The surface covered by the binder was a run of strands rich in aromatic and aliphatic side chains, together with nearby loops and the C-terminal tail of the target, a WYL domain-containing protein from unclassified Nitrospirota (possibly a single domain of it). The binder was a 114-residue nanobody, numbered sequentially rather than by an antibody scheme. All structures and binding changes were computed, not measured in the laboratory.

Target sequence: MNQRILVSIAYIACRLIAGKKITSLYDTAEAMEIDVKQILDAEFIREFDETHKAGHTKGRMYEYKTSTGHPIEIFIDKRNFILHIKDSAAYFIGNVHKNNICFYNHKEASHFNYEIKAWSGESDKTTAPRFAPALSPNAGLF

Starting binder: QVQLQESGGGLVQAGGSLRLSCAASGSIKSSSSMGWYRQAPGKQREFVAISYERITVYAGSVKGRFTISRDNAKNTVYLQMNSLEPEDTAVYYCNVLNNYRQYWGQGTQVTVSA

Computed backbone of the complex, before any changes:
């Protein structure tokens, strides 16, 4: 799965569920830190942040695009989400819990686990808590 | 280890209804997902419906006609299929995601005659 798509999913889910404008993630499987602005580019972030409320069409379903332009719908209940990439029939099941973002690609039987390293809430000067230990893959996620 | 047993398939006329059941044996978490896929002859397997926590999602082709439900006490997922069409003819597979592992049933045939 393309990293830009995966980081787009994490950005969208975290923004909608936790209200955080994430700027840095830690990929626990690859043991590497990800600078969100390097992956998603500034135009996507700006457009998403300006329109995320407008994506509340009905109930808990929202429609957006990834940074690569793939149309998605995302269904949210509290910390949990299901995301559908419409043009590929790919479904992701996930949640955002504390500083952990976990989701599973149902079509390809693969999973992704990120930790939020930093975010800029409503201010660009906001510094996220420093690295927190990764949650267990089994800790209430599936 | 999770073992899945589908039931409820069969032959039905167009416009009819069927109810599929899938019972999971073994230990599964309440946070697991349970759902349904189908595969028609000569086609790729396609998503039908999924239940995860309090979220349900349907493929566009079945939305409004099919209803997924789940009984966590019995580790069972159901698919109520109404207003069946010949295009719904397929082998229907139960799917469970538990502890980051997918489990598949052996499938149950649904045939919708014109």
């Amino acid at each position: 799965m393309n990293q830009r798509i995966l980081v787009s999913i994490a950005y969208i889910a975290c923004r909608l569920i936790a209200g955080k404008k994430i700027t840095s993630l830690y990929d626990t499987a690859e043991a590497m830190e990800i600078d969100v602005k390097q992956i998603l580019d500034a135009e996507f972030i700006r457009e998403f942040d300006e329109t995320h409320k407008a994506g509340h069409t009905k109930g808990r379903m929202y429609e957006y695009k990834t940074s690569t332009g793939h149309p998605i719908e995302i269904f949210i209940d509290k910390r949990n989400f299901i995301l559908h990439i419409k043009d590929s029939a790919a479904y992701f099941i996930g949640n955002v819990h504390k500083n952990n973002i976990c989701f599973y690609n149902h079509k390809e039987a693969s999973h992704f686990n990120y930790e939020i390293k930093a975010w800029s809430g409503e201010s660009d000067k906001t510094t996220a808590p420093r690295f927190a230990p990764a949650l267990s893959p089994n800790a209430g996620l599936f | 280890q999770v073992q899945l047993q589908e039931s409820g398939g069969g032959l039905v006329q167009a416009g009819g209804s069927l109810r599929l059941s899938c019972a999971a044996s073994g230990s599964i978490k309440s946070s697991s997902s349970m759902g349904w896929y189908r595969q028609a002859p000569g086609k790729q397997r396609e998503f039908v419906a999924i239940s995860y926590e309090r979220i349900t999602v349907y493929a566009g082709s079945v939305k409004g006609r099919f209803t997924i439900s789940r009984d966590n006490a019995k580790n069972t997922v159901y698919l109520q299929m109404n207003s069946l069409e010949p295009e719904d003819t397929a082998v229907y597979y139960c799917n469970v995601l538990n502890n980051y592992r997918q489990y598949w049933g052996q499938g149950t045939q649904v045939t919708v005659s014109a």

In the starting model, binder CDR2 residues I50, Y52, I55 and V57 covered a patch that included target F75, I82, Y91 and I93. Binder Y37, N95 and Q102 met target H106, while CDR1 and CDR3 reached the tail. Each trial altered the template, meaning the best design up to that point.

Trial 1 evaluated Y58->L in CDR2, and this binder was predicted to bind more strongly than the starting template. Y58 had only grazed target Y91, and the leucine made no persistent contact. Elsewhere, binder Y100 lost its packing and hydrogen bond with target P137. These contacts did not explain the gain. The variant became the template.

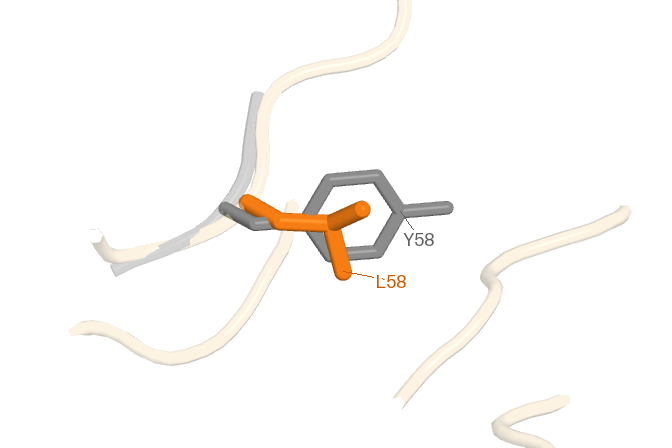
Y58->L, with no target residue near enough to draw; close-ups show the old side chain in gray, the new one in orange and target residues in blue. Dashes in these pictures mark polar contacts in a single prediction; the text counts only contacts that most of the models share.

In trial 2, the R54->Y + L97->E variant was a far worse predicted binder than the template. R54 in CDR2 had lain near the like charge of target K78, and L97 in CDR3 had packed against target Y104. The variant could not be placed reliably. A carboxylate may have been a poor substitute for leucine against an aromatic ring, although the two changes were not separated.

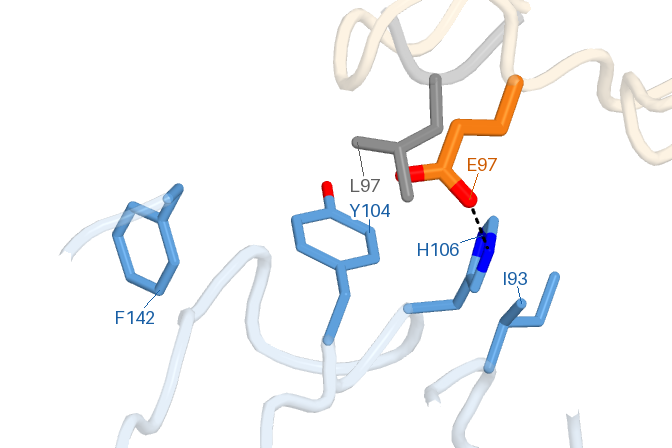
L97->E with target I93, Y104, H106 and F142.

In trial 3, the L97->R + N99->R + Y100->R variant showed reduced predicted binding. Within CDR3, L97 had contacted target Y104 and N99 had brushed target F142. Y100 had rested on target C102, H111 and F142 and hydrogen-bonded to the tail backbone at A139 and G140. No dependable complex emerged, perhaps because clustered positive charges suited these largely uncharged partners poorly.

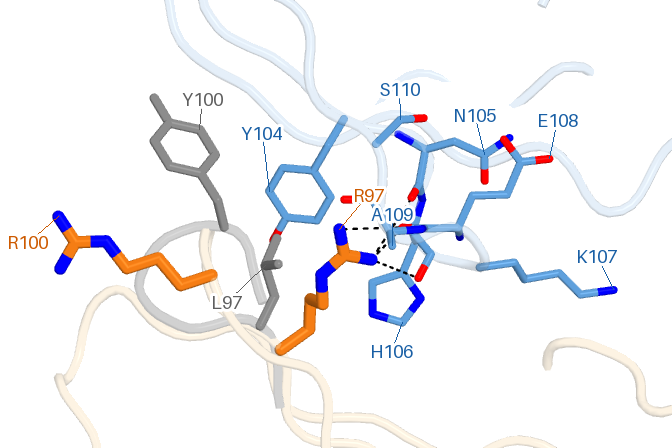
L97->R and Y100->R beside target residues Y104 through S110.

In trial 4, Y52->V + L97->V made predicted binding much weaker. Y52 in CDR2 had packed on target N80, I82, I93 and F142, with hydrogen bonds to target N80, N95 and the G94 backbone. The variant's position was uncertain. Valine lacks tyrosine's reach and hydroxyl, and might also have fallen short of target Y104 at binder position 97.

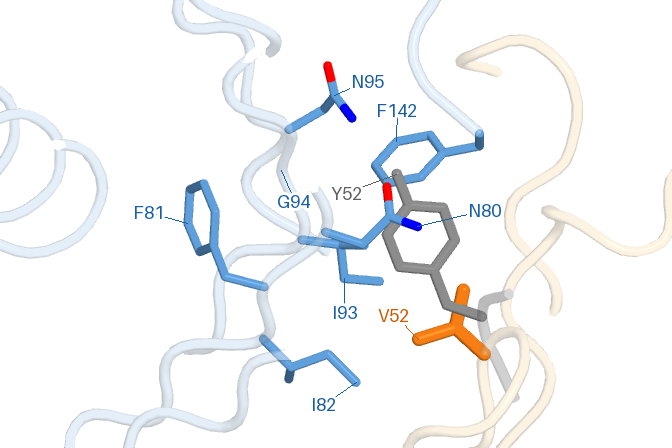
Y52->V with target N80, I82, I93, G94 and N95.

In trial 5, binding after Q102->E was predicted to be far worse than that of the template. This CDR3 glutamine had packed on target Y104 and hydrogen-bonded to both Y104 and the backbone of H106. The variant had no well-defined binding mode. Glutamate has nearly the same shape, so the lost amide donor or the added charge was the likely cause.

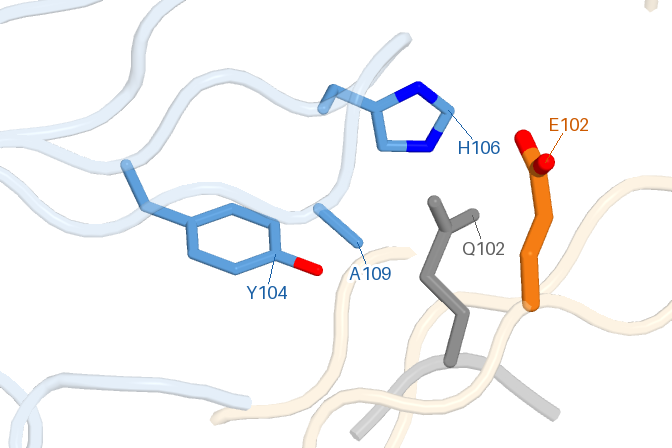
Q102->E with target Y104, H106 and A109.

Trial 6 evaluated S31->A + R54->G + L97->V, and this binder was expected to bind far more weakly than the template. S31 in CDR1 had lightly touched target L141 and F142, R54 had been near target K78, and L97 had rested on target Y104. No reliable arrangement was found. This was another loss involving a shortened residue 97, although the other changes could have contributed.

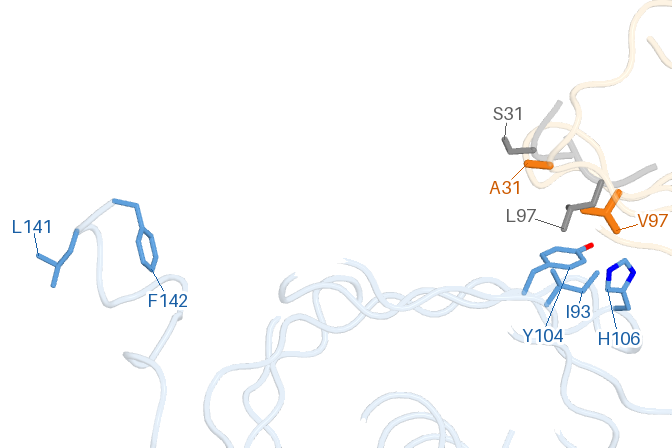
L97->V and S31->A with target I93, Y104, L141 and F142.

In trial 7, the E53->F + R54->G variant was a better predicted binder than the template. F53 packed on target N80, as the glutamate had. G54 removed the positive charge near target K78 and formed a backbone hydrogen bond to target D77. Binder Y52 gained packing on target F81 and Q102 on target H106, while I50 left target H106 and I55 left target N80. CDR2 may have settled more favorably along the strands, but neither change could be credited alone. Both were carried forward.

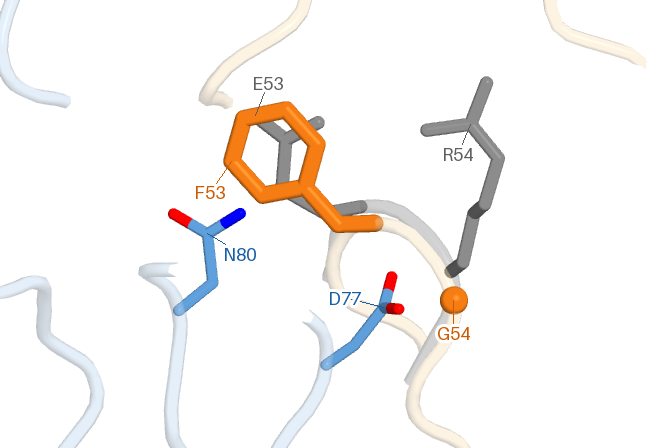
R54->G and E53->F with target D77 and N80.

In trial 8, the F53->L + G54->R + N99->D variant showed sharply reduced predicted binding. In the template, F53 had covered target N80, the G54 backbone had bonded to target D77, and N99 had shared a backbone hydrogen bond with target F142. The variant was not confidently positioned. Loss of the ring at 53, or an acid near the target's terminal carboxylate, might have been responsible.

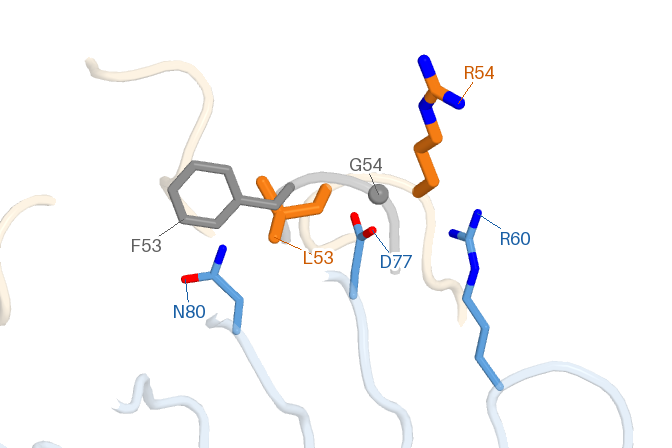
G54->R and F53->L with target R60, D77 and N80.

In trial 9, S31->I + G54->P made predicted binding much weaker. S31 had hydrogen-bonded to the backbone of target G140, and G54 to target D77. Although the new complex was too uncertain to interpret, isoleucine has no hydroxyl and proline no backbone NH, so either bond could have been forfeited.

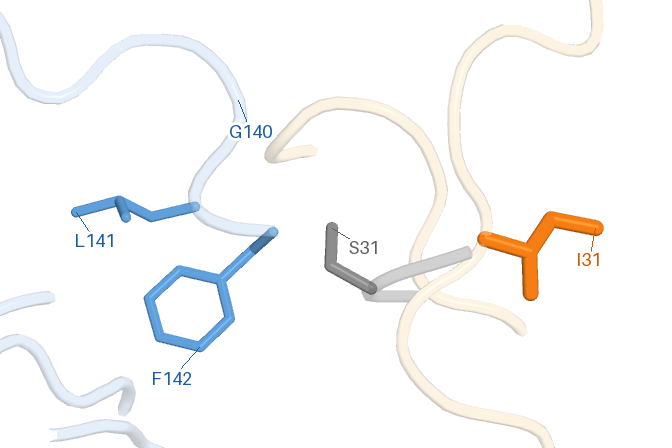
S31->I, laid onto the template's pose, with target G140, L141 and F142.

In trial 10, binding after Y52->A + F53->Y was computed to be far worse than that of the template. Y52 had spanned target N80, F81, I82 and I93 and bonded to the G94 backbone, with F53 alongside on N80. The model gave no trustworthy placement. Removing the ring at 52 seemed a likelier cause than adding a hydroxyl at 53.

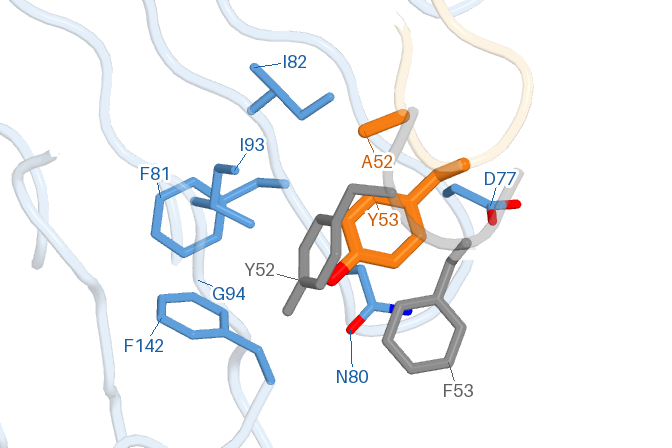
Y52->A and F53->Y with target N80, F81, I82, I93 and G94.

Trial 11 evaluated S31->D + Y100->R + Q102->E, and this binder was predicted to bind much more weakly than the template. D31 lost the serine's bond to target G140 and found no stable partner. R100 still packed on target H111 but no longer on F142. E102 kept a hydrogen bond to target Y104 but gave up packing there and all contact with target H106. The interface thus thinned at every changed site.

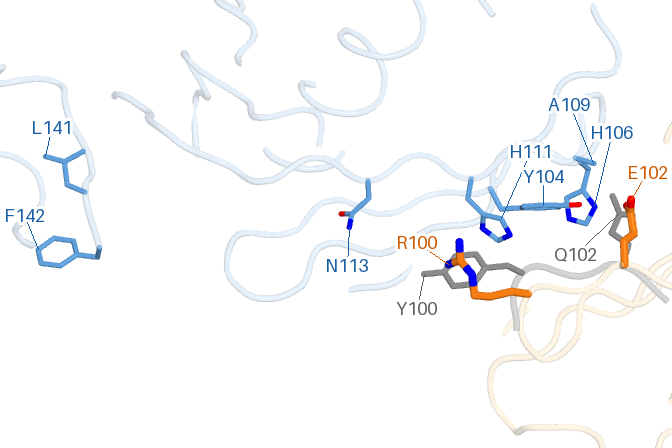
Q102->E and Y100->R with target Y104, H106, H111 and F142.

In trial 12, the F53->L + G54->P + N99->S variant was a far worse predicted binder than the template. The replaced residues had contacted target N80, D77 and F142, respectively, and the variant could not be located with confidence. As in trial 9, proline may have constrained CDR2 or prevented the bond to target D77, but its effect was not isolated.

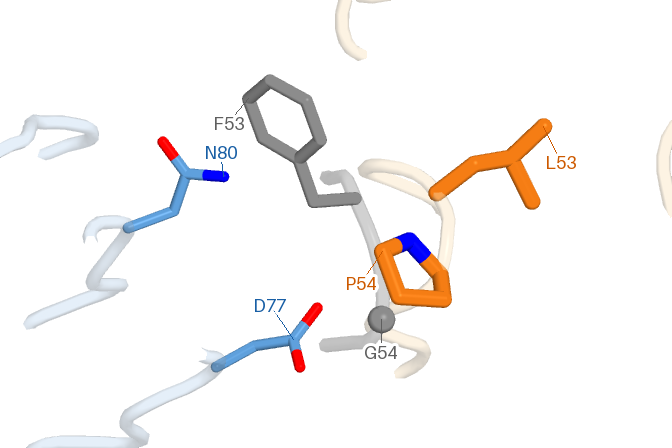
F53->L and G54->P with target D77 and N80.

In trial 13, the N95->R variant showed greatly reduced predicted binding. Binder N95, at the base of CDR3, had hydrogen-bonded to target H106. Arginine kept such a bond, added one to target Y104 and packed on H106, which binder I50 now also touched. However, binder Q102 lost its hydrogen bonds and packing with H106. The longer side chain appeared to gain its contacts at the expense of a more valuable neighbor.

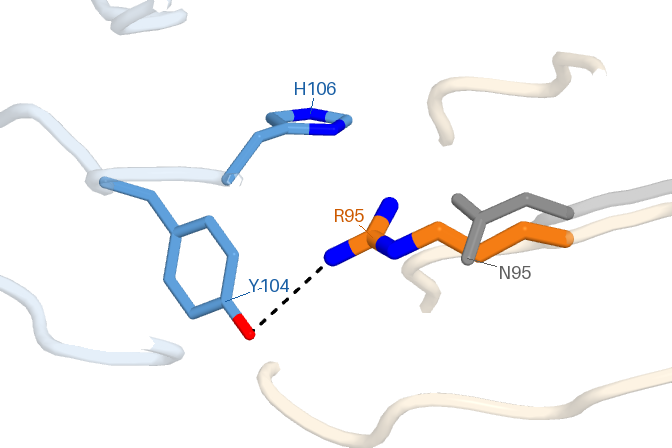
N95->R with target Y104 and H106.

In trial 14, I55->K made predicted binding much weaker. This CDR2 isoleucine had nestled against target F75, I76, D77, F81 and I82. The lysine variant had no credible binding mode. Despite the nearby aspartate, the site was mostly nonpolar, and burying a charge there was probably costly.

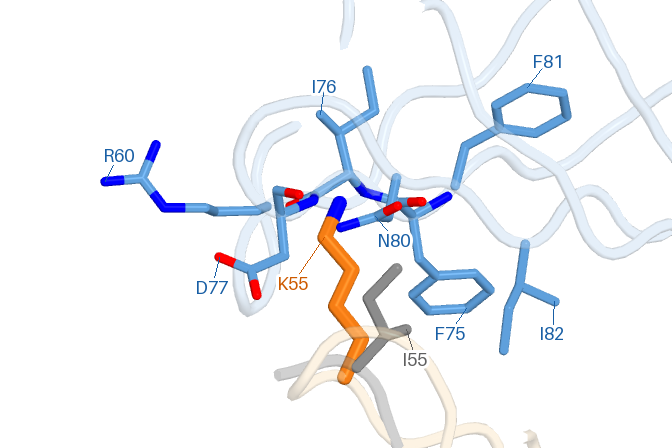
I55->K, laid onto the template's pose, with target F75, I76, D77, F81 and I82.

In trial 15, binding after Y100->R was expected to be far worse than that of the template. Tyrosine had packed on target H111 and F142, whereas arginine packed on H111 and hydrogen-bonded to it but left F142. Binder Q102 lost its bond to target Y104, and binder I55 regained target N80. The new polar contact apparently did not make up for an aromatic ring against the tail.

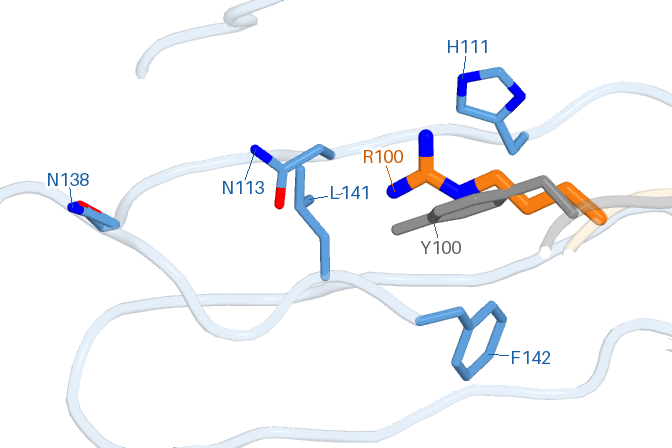
Y100->R with target H111, L141 and F142.

Trial 16 evaluated K29->F + G54->R + N98->Q, and this binder was predicted to bind more strongly than the template. K29 in CDR1 had skimmed target L141 and F142, and F29 made no lasting contact. Q98 in CDR3, like the asparagine, only grazed target F142. R54 kept the backbone bond to target D77, added one to target R60 and packed on D77, while binder L97 gained packing on target I93. These additions might explain the gain, though no change was isolated. Arginine at 54 was evidently tolerated, suggesting that the loss in trial 8 involved its companion changes. The variant became the template.

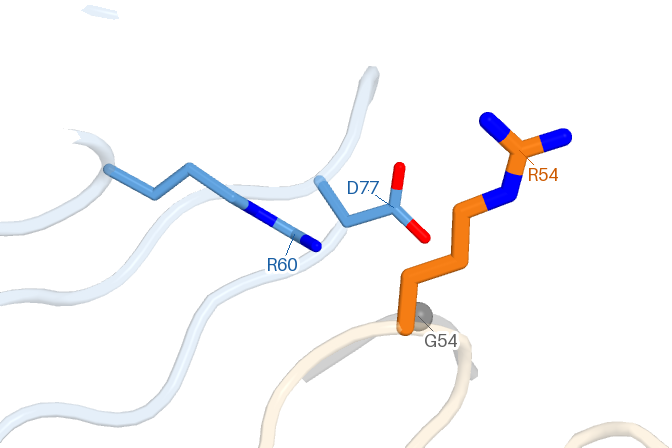
G54->R with target R60 and D77.

In trial 17, the S33->A + Y52->G variant was a far worse predicted binder than the template. S33 in CDR1 had made only glancing contact with target I93, whereas Y52 had covered target N80, F81, I82 and I93. The resulting complex was poorly defined. As with valine and alanine, loss of the tyrosine was the more plausible cause.

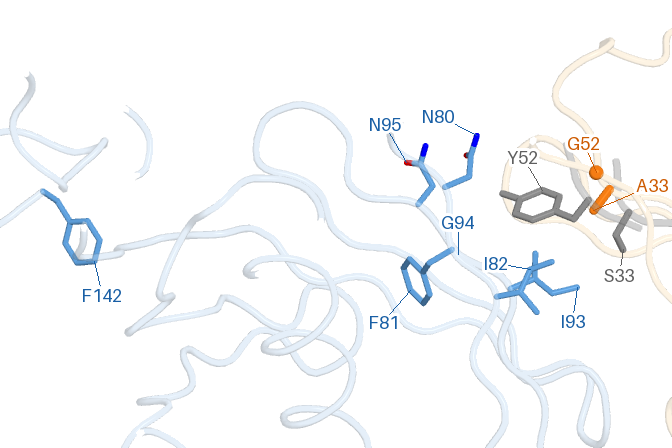
Y52->G and S33->A with target N80, F81, I82, I93 and G94.

In trial 18, the I50->L + I55->L + Q102->N variant showed strongly reduced predicted binding. L50 in CDR2 moved from target I93 to I82, while L55 kept the isoleucine's partners. The shorter N102 retained only a hydrogen bond to target Y104 and no longer reached H106. Binder Y37 also lost packing on target H106, and R54 its bond to target R60. Weakened contact with H106 may have mattered most, although the changes were not separated.

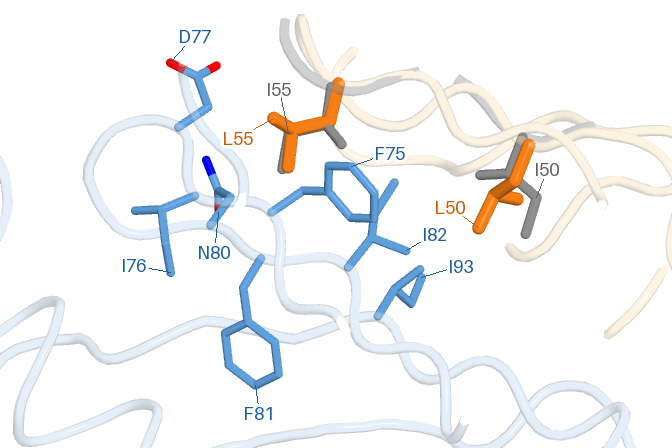
I55->L and I50->L with target F75, I76, F81, I82 and I93.

The best design overall came from trial 16 and differed from the start by K29->F + E53->F + Y58->L + N98->Q, with position 54 restored to arginine. It was predicted to bind far better than the starting binder, and its interface was modelled with moderate confidence.

Final binder: QVQLQESGGGLVQAGGSLRLSCAASGSIFSSSSMGWYRQAPGKQREFVAISYFRITVLAGSVKGRFTISRDNAKNTVYLQMNSLEPEDTAVYYCNVLQNYRQYWGQGTQVTVSA

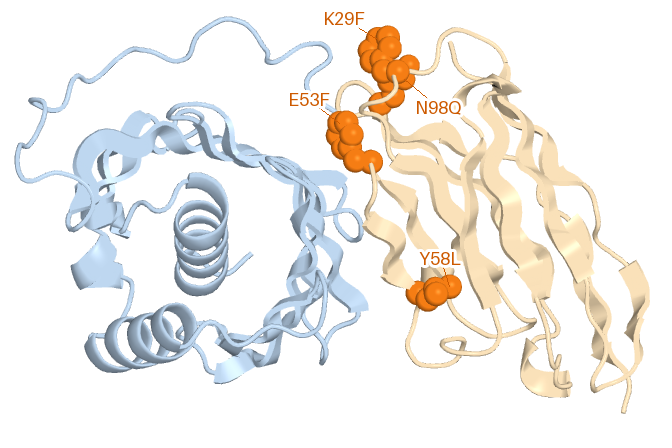
The whole final complex, with the target in pale blue, the binder in pale orange and side chains that differ from the start as orange spheres.

The predictions favored nonpolar and aromatic cover for the target's strands. Binder I55 filled the site around target F75 and I82, where lysine was poorly tolerated. Y52 spanned target N80 to I82 and I93, and every variant that shrank it fared badly, though always with another change. Binder F47, I50 and V57 extended this cover over target Y91 and I93, and F53 lay on target N80. Position 54 contributed a backbone bond to target D77 with either glycine or arginine, while both proline variants did poorly. At the edge, binder K63 formed a salt bridge with target E73.

Around target Y104 and H106, the predictions favored neutral hydrogen-bonding side chains of the right length: Y37, N95 and especially Q102 on the binder. They also favored aromatic Y100 against target H111 and F142 and, less directly, leucine at 97 against target I93 and Y104. The clearest things to avoid were new charges at binder positions 55, 95, 100 and 102, even where they brought an extra hydrogen bond.